# Fitting a minibinder around a tryptophan on a glycosylase-like protein

A tryptophan in a loop is the landmark of this site, with an arginine, a lysine and several small polar residues nearby. It belongs to the target, a uracil-DNA glycosylase-like domain-containing protein from Rathayibacter iranicus.

Target sequence: MLDRQQSSVPLRAWREGLLARRARKDPDVAVPNFDSAEAGIHARALVLLESPSPRADDGAGSGFVSVDNNDATAATAWTLRTEAGLHEHTLLWNIVPWYLGSVRAPNASEIQQGALELQRLLPLLPDLRVVVTSGAQPTEGWAKHIAPSISHGPTVINSWHPSQRSMNQAGKRDHLLRAFERAAQLAE

The starting minibinder, 87 residues long: MDEIIKDIKSIFEYLVKQDEKGEKEVGKKLLKSLKKSDLKTLKNIKKALIKFKKIFEEIGKKIKDKRARADTLDDLSFLIFPAKKLL

Folding the sequences together gives this model.
């Protein structure tokens, strides 16, 4: 749809700017595309995960942070978003927007640099009402680096990383489901 | 406070239940390091979570599956935020 394409143009420009800035230090850097089927600049909810899955970056980066890829974490997030009714006006992204190249946690410098890039993203989302930080890294990164830089930001809801391991532990799946349900209410 | 205590135990017990030898060993060592005094106050819980994360950083390499290792560390790291919030 033309409207969806136009509403995602500023997000694609943001992504290209990020790539240009990081390529100086890491010429192999890859960043997923925003999923054009997700909300664009009119997003009211942001689901913020840690970093792109290594599977999504099969050496070339298949391109999309979306619930349709083979990433088990994205699939888990999609299932819970479906149960919660969190689809409309919702954008999925990462606190560290680029592929790490291996299965590991991002380090403190990577979280800080990712958060600086997200600070450039937030003005592009003027309708944003709620952010669900799903996992330790987006929760810490937002609280430490993003929250102090904004005076009247979105409601922030902290919950577990949607890994299969976490979701198989008592109470954690329900905690994330409730976080998404609250986000859906706030995004209405 | 009870939810945080439940979550600490569930992380360790989940490791012990896994078939992989390294996960069992790490889970058992973490459970052994858990003292009743760690759970008496929110301040003690916060200190204990720092201790558990440090132990995991030292012995977690015994877990062969890098994804399991990374996800377990995320669970431990996340718990610090509810504990901090309640203080």

Binder D7, on helix 1, and D75, F78 and L79, on helix 5, surround that tryptophan, target W160. Binder Y14 and E23 meet target R165, while binder F81 rests on target T139 and E140. Every structure and effect below comes from a computational prediction, not a measurement.

## Step 1: S10M+R67E+A68E+K85R

For this variant, predicted binding deteriorates relative to the start. M10 gives up serine's hydrogen bond to target K172, E67 leaves target V103 to pair with target R55, and R85 stays peripheral. Around target R165, binder E68 and D75 gain contacts while E23 and D71 lose theirs. The new salt bridges apparently fail to repay what is lost.

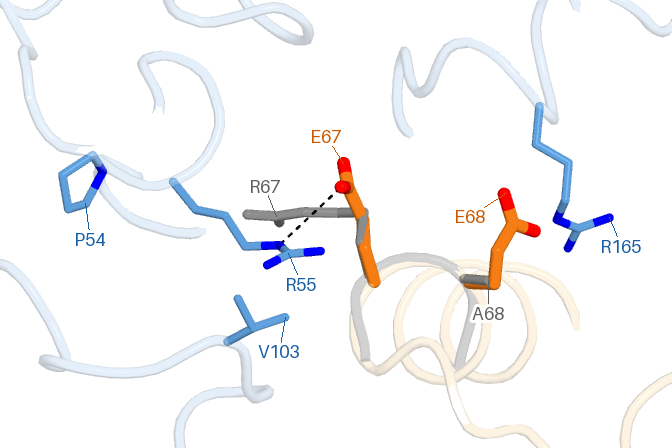
R67E and A68E near target R55, V103 and R165, with old side chains gray, new ones orange and target residues blue. These views use one predicted model apiece and draw its polar contacts as dashes; the discussion ignores those that don't recur across predictions.

## Step 2: S10T+L79V+F81Q

With these mutations applied, expected binding is sharply reduced, and no reliable pose emerges. Valine shortens the side chain lying on target W160, and glutamine replaces the ring on target T139 and E140. Lost nonpolar packing is a plausible cause, though S10T may contribute.

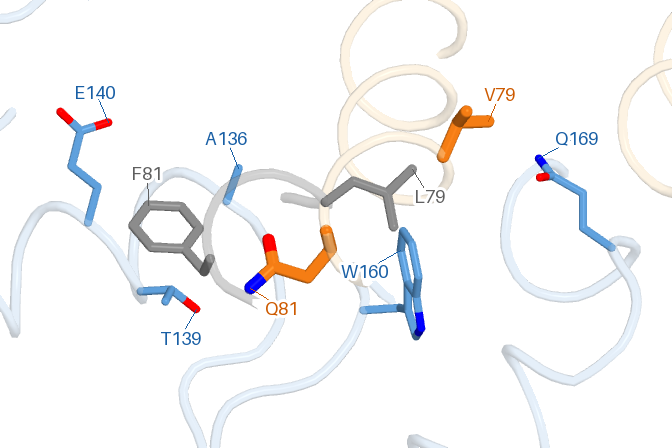
F81Q and L79V overlaid on the earlier pose, near target T139, E140 and W160.

## Step 3: S10D+D74N+D75N

Here the computed strength of binding shrinks greatly, leaving the binder's placement uncertain. In the starting design, D74 hydrogen-bonds to the backbone of target A136, and D75 to target S166 and Q169. Neutral amides may be weaker acceptors there, but the added charge at binder position 10 confounds that reading.

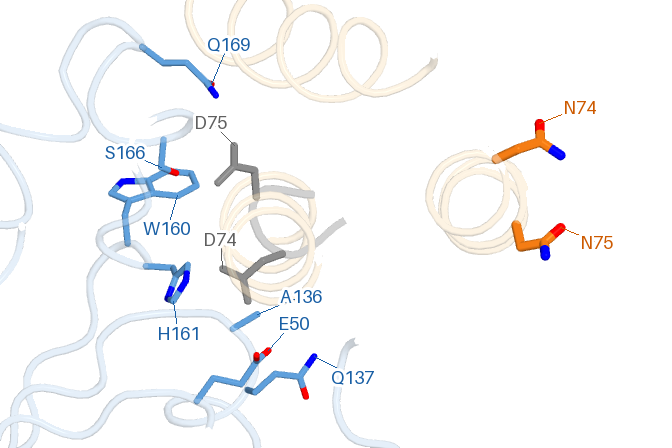
D74N and D75N overlaid on the earlier pose, near target E50, A136, S166 and Q169.

## Step 4: E3R+K6L+R67A+D75N

The prediction flags a possible affinity loss. Binder N75 keeps the hydrogen bonds to target S166 and Q169, and binder positions 3 and 6 hardly reach the target. Both A67 and its neighbor K66 lose the packing on target V103, which may matter, although binder D71 gains hydrogen bonds.

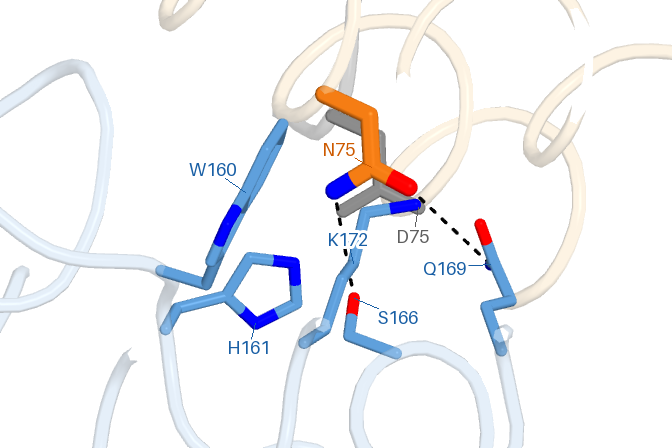
D75N beside target W160, S166 and Q169.

## Step 5: L15R+D74H+S77A+L79R

For this variant, modelled binding deteriorates badly, with no dependable pose. R79 puts a charge where leucine covers target W160, and H74 puts a ring where a small carboxylate meets the target backbone. Either could be costly; the original L15 and S77 only graze the target.

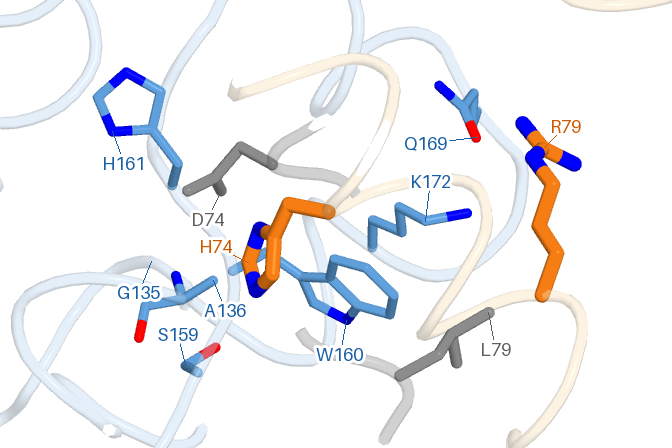
D74H and L79R overlaid on the earlier pose, near target A136 and W160.

## Step 6: D7Y+I11T+A83V

With these applied, predicted binding is enhanced. Y7 keeps contact with target W160 and extends its ring to G171 and K172. T11 turns a glancing contact into a hydrogen bond with target K172, which also gains a salt bridge from binder D75. V83 makes no steady contact. Better engagement of the lysine is a reasonable explanation, and all three mutations carry forward.

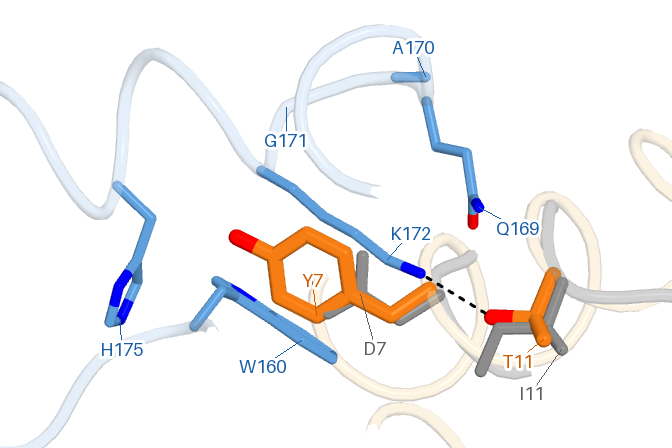
D7Y and I11T beside target W160, G171 and K172.

## Step 7: T11D+R67M+F78Y+F81N

Against the new best design, the computed strength of binding shrinks greatly. D11 forms a salt bridge with target K172, Y78 hydrogen-bonds to the backbone of target S159, and M67 stays on target V103. However, N81 retains only target T139, dropping A136 and E140, and binder D75 loses its bond to target Q169. The added polar contacts seem a poor trade.

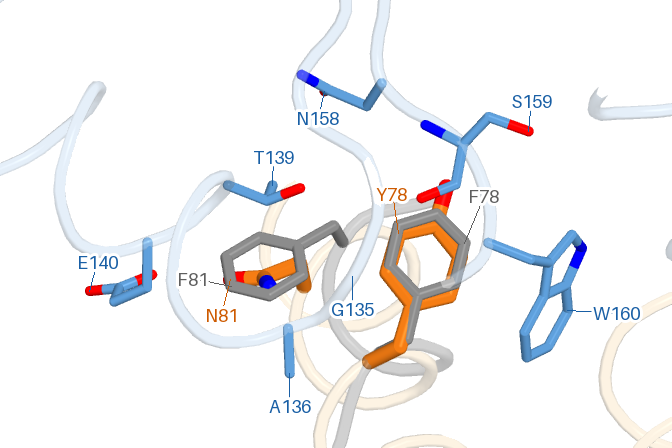
F78Y and F81N among target A136, T139, S159 and W160.

## Step 8: E3D+S10R+L15F+D71Q

A large possible affinity loss is predicted, without a trustworthy pose. All four original residues only brush the target in the best design so far, so their contacts do not explain the result. The three larger replacements might crowd the interface.

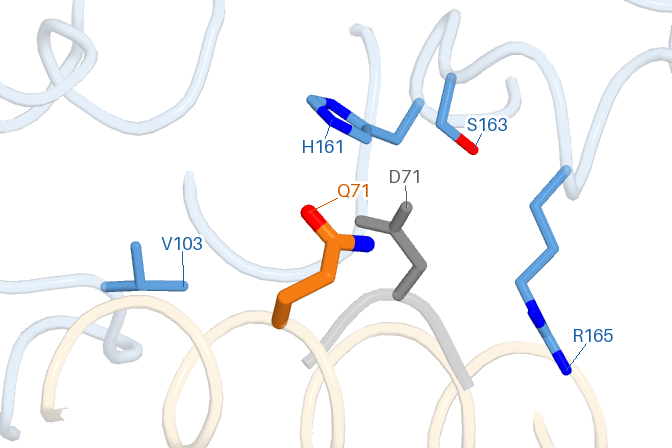
D71Q overlaid on the earlier pose, near target H161, S163 and R165.

## Step 9: Y14F+E23Q+R67M+D75E

For this variant, expected binding deteriorates severely, and the binder cannot be placed reliably. Q23 removes the charge that pairs with target R165, and F14 drops a hydroxyl nearby. E75 lengthens a side chain already bonded to target S166, Q169 and K172, perhaps overshooting those partners.

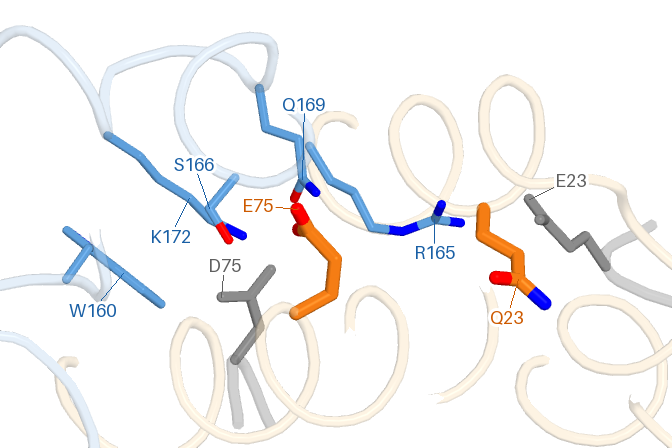
D75E and E23Q overlaid on the earlier pose, near target R165, S166, Q169 and K172.

## Step 10: I5V+D71E+D75S+P82V

With these applied, modelled binding is enhanced. The longer E71 lies against target H161 and R165 and hydrogen-bonds to S163. S75 exchanges aspartate's network for a hydrogen bond to target K172, while binder S10 gains one to the backbone of target A170. V5 and V82 make no steady contact, though replacing proline could stabilize helix 5. No single mutation can be credited, and all four join the best design so far.

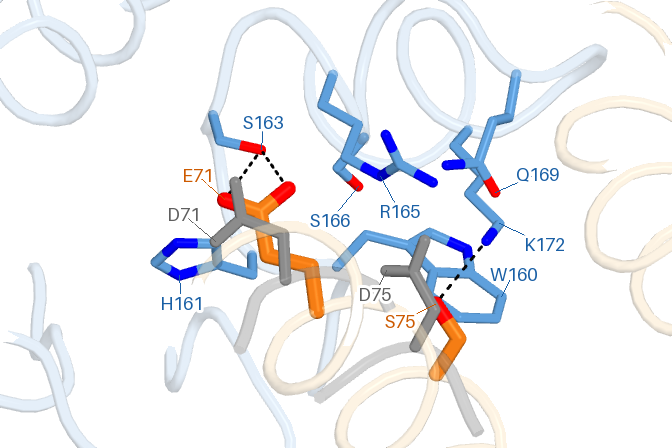
D75S and D71E beside target H161, S163, R165 and K172.

## Step 11: L15K+E71D+F81V

For this variant, the predicted strength of binding shrinks drastically, and no clear pose remains. Valine probably cannot span target T139, E140 and A143 as F81 does. D71 also shortens the reach toward target S163, and K15 puts a positive charge near target R165.

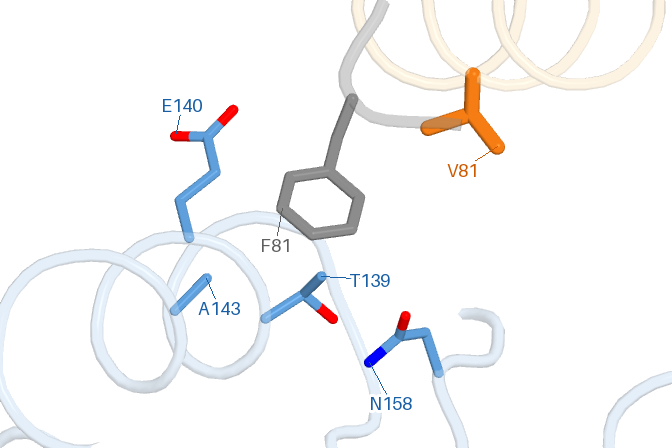
F81V overlaid on the earlier pose, near target T139, E140 and A143.

## Step 12: Y7V+R67F+D74A

The computation flags a possible steep affinity loss, with the pose unresolved. V7 removes the ring on target W160, and A74 has no side-chain acceptor for the backbone of target A136. Relieving binder D74's like-charge encounter with target E50 does not rescue this combination. The replaced R67 has no steady contact to lose.

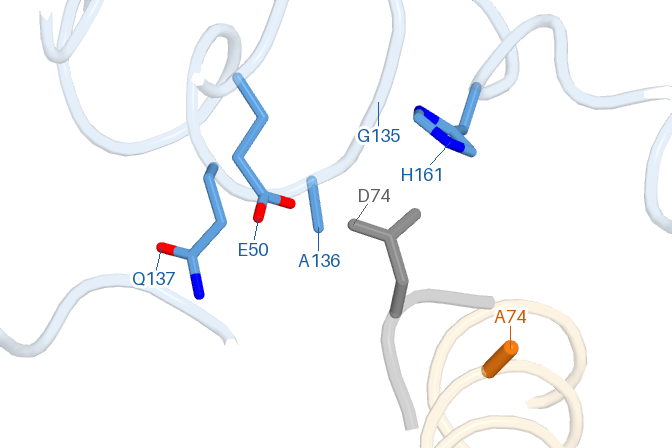
D74A overlaid on the earlier pose, near target E50, G135 and A136.

## Step 13: Y7D+N44G+E71D

For this variant, predicted binding persists roughly unchanged, and the mutations are not kept. D7 still touches target W160, G44 makes no steady contact, and D71 hydrogen-bonds to target S163 and Q169. So neither Y7 nor E71 looks indispensable, which shifts suspicion in step 11 toward L15K and F81V.

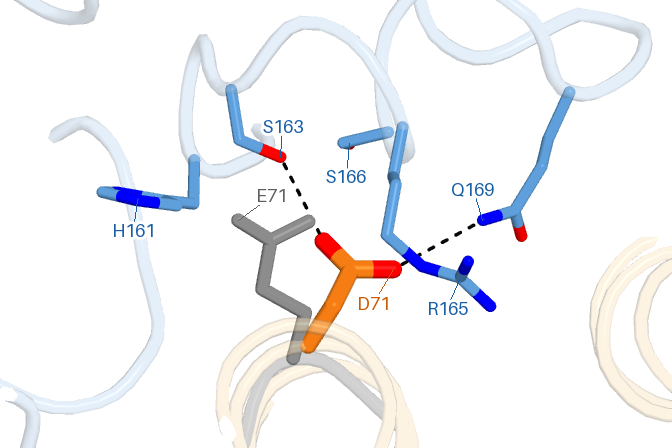
E71D beside target S163, R165, S166 and Q169.

## Step 14: Y7R+A68D+L79V

With these applied, expected binding is reduced. R7 bonds to the backbone of target A170 but loses tyrosine's packing on K172 and H175. D68 adds a salt bridge to target R165, and V79 still meets target W160. The contacts give no clear cause, though valine's smaller size and poorer fit in helices may count.

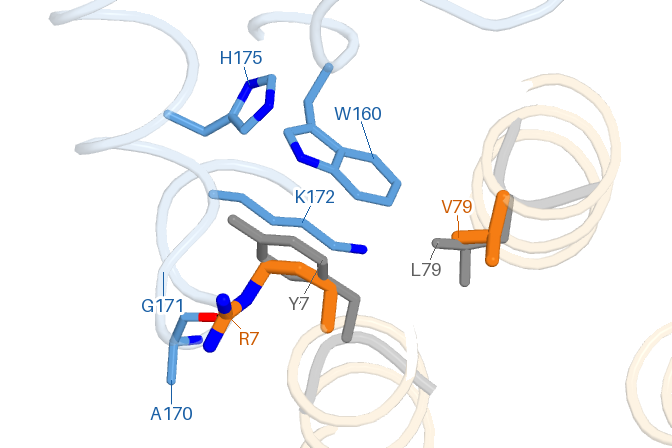
Y7R and L79V near target W160, A170, K172 and H175.

## Step 15: Y7L+Y14N+L15Y

Here the modelled strength of binding shrinks greatly, and the binder adopts a different pose. L7 has no lasting contact and N14 only skims target R165, although Y15 now lies against that arginine and bonds to it through the backbone. Losing both original tyrosines may dislodge helix 1.

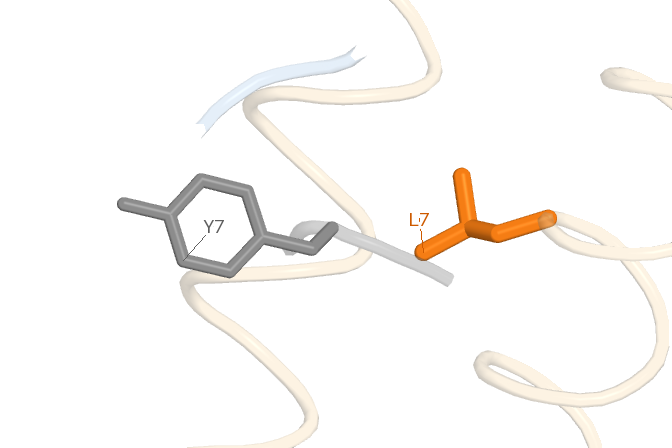
Y7L with the old binder overlaid on the new pose, and no target residue close enough to draw.

## Step 16: E23W+R67K+A68G+S75V

The prediction points to a possible major affinity loss and offers no credible pose. W23 cannot form the salt bridge to target R165, and V75 lacks the hydroxyl that bonds to target K172. G68 may also loosen the binder's helix 5.

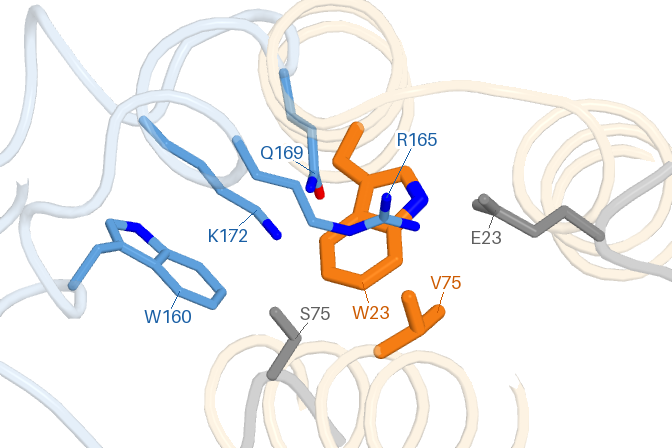
S75V and E23W overlaid on the earlier pose, near target R165 and K172.

## Step 17: Y7D+S10D+Q18V+S77E

For this variant, computed binding deteriorates sharply. D7 keeps only target W160, D10 loses the bond to target A170, and V18 just grazes target R165. E77 hydrogen-bonds to target Q137 but sits near the negative E140. Since Y7D is tolerated in step 13, S10D and S77E are the likelier culprits.

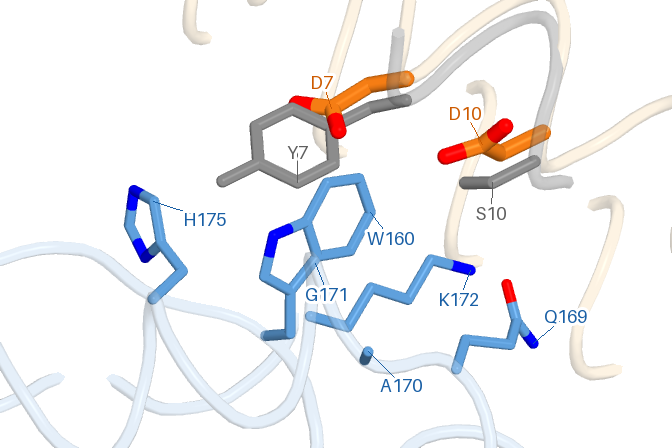
Y7D and S10D near target W160, Q169 and A170.

## The resulting design

The best design overall comes from step 10. It carries I5V+D7Y+I11T+D71E+D75S+P82V+A83V and is predicted to bind far better than the start, with a confidently modelled interface.

Final sequence: MDEIVKYIKSTFEYLVKQDEKGEKEVGKKLLKSLKKSDLKTLKNIKKALIKFKKIFEEIGKKIKDKRARAETLDSLSFLIFVVKKLL

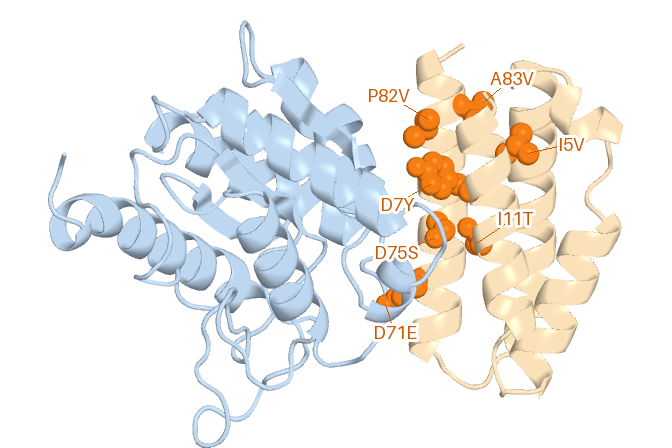
The final complex, with the target pale blue, the binder pale orange and side chains that differ from the start as orange spheres.

## What this target wants

Because the mutations come in groups, the preferences at each position are inferences. The predictions favor large nonpolar side chains on binder helix 5: F78 and L79 against target W160, and F81 across target T139, E140 and A143. On helix 1, they favor Y14 along target R165, N168 and Q169. Binder Y7 covers target W160 through its ring, although aspartate can be tolerated there.

Around that packing, they favor small hydroxyl side chains: binder S10 for the backbone of target A170, and T11 and S75 for target K172. Acids suit binder position 23 opposite target R165, position 71 at target S163, and position 74 at the backbone of target A136, despite nearby target E50.

The predictions argue against shrinking binder L79 or F81, replacing S10 or Y14, removing the charge from E23 or D74, or placing an acid beside target E140. They also warn against trading existing contacts for a new salt bridge, since several variants gain one and still fare worse.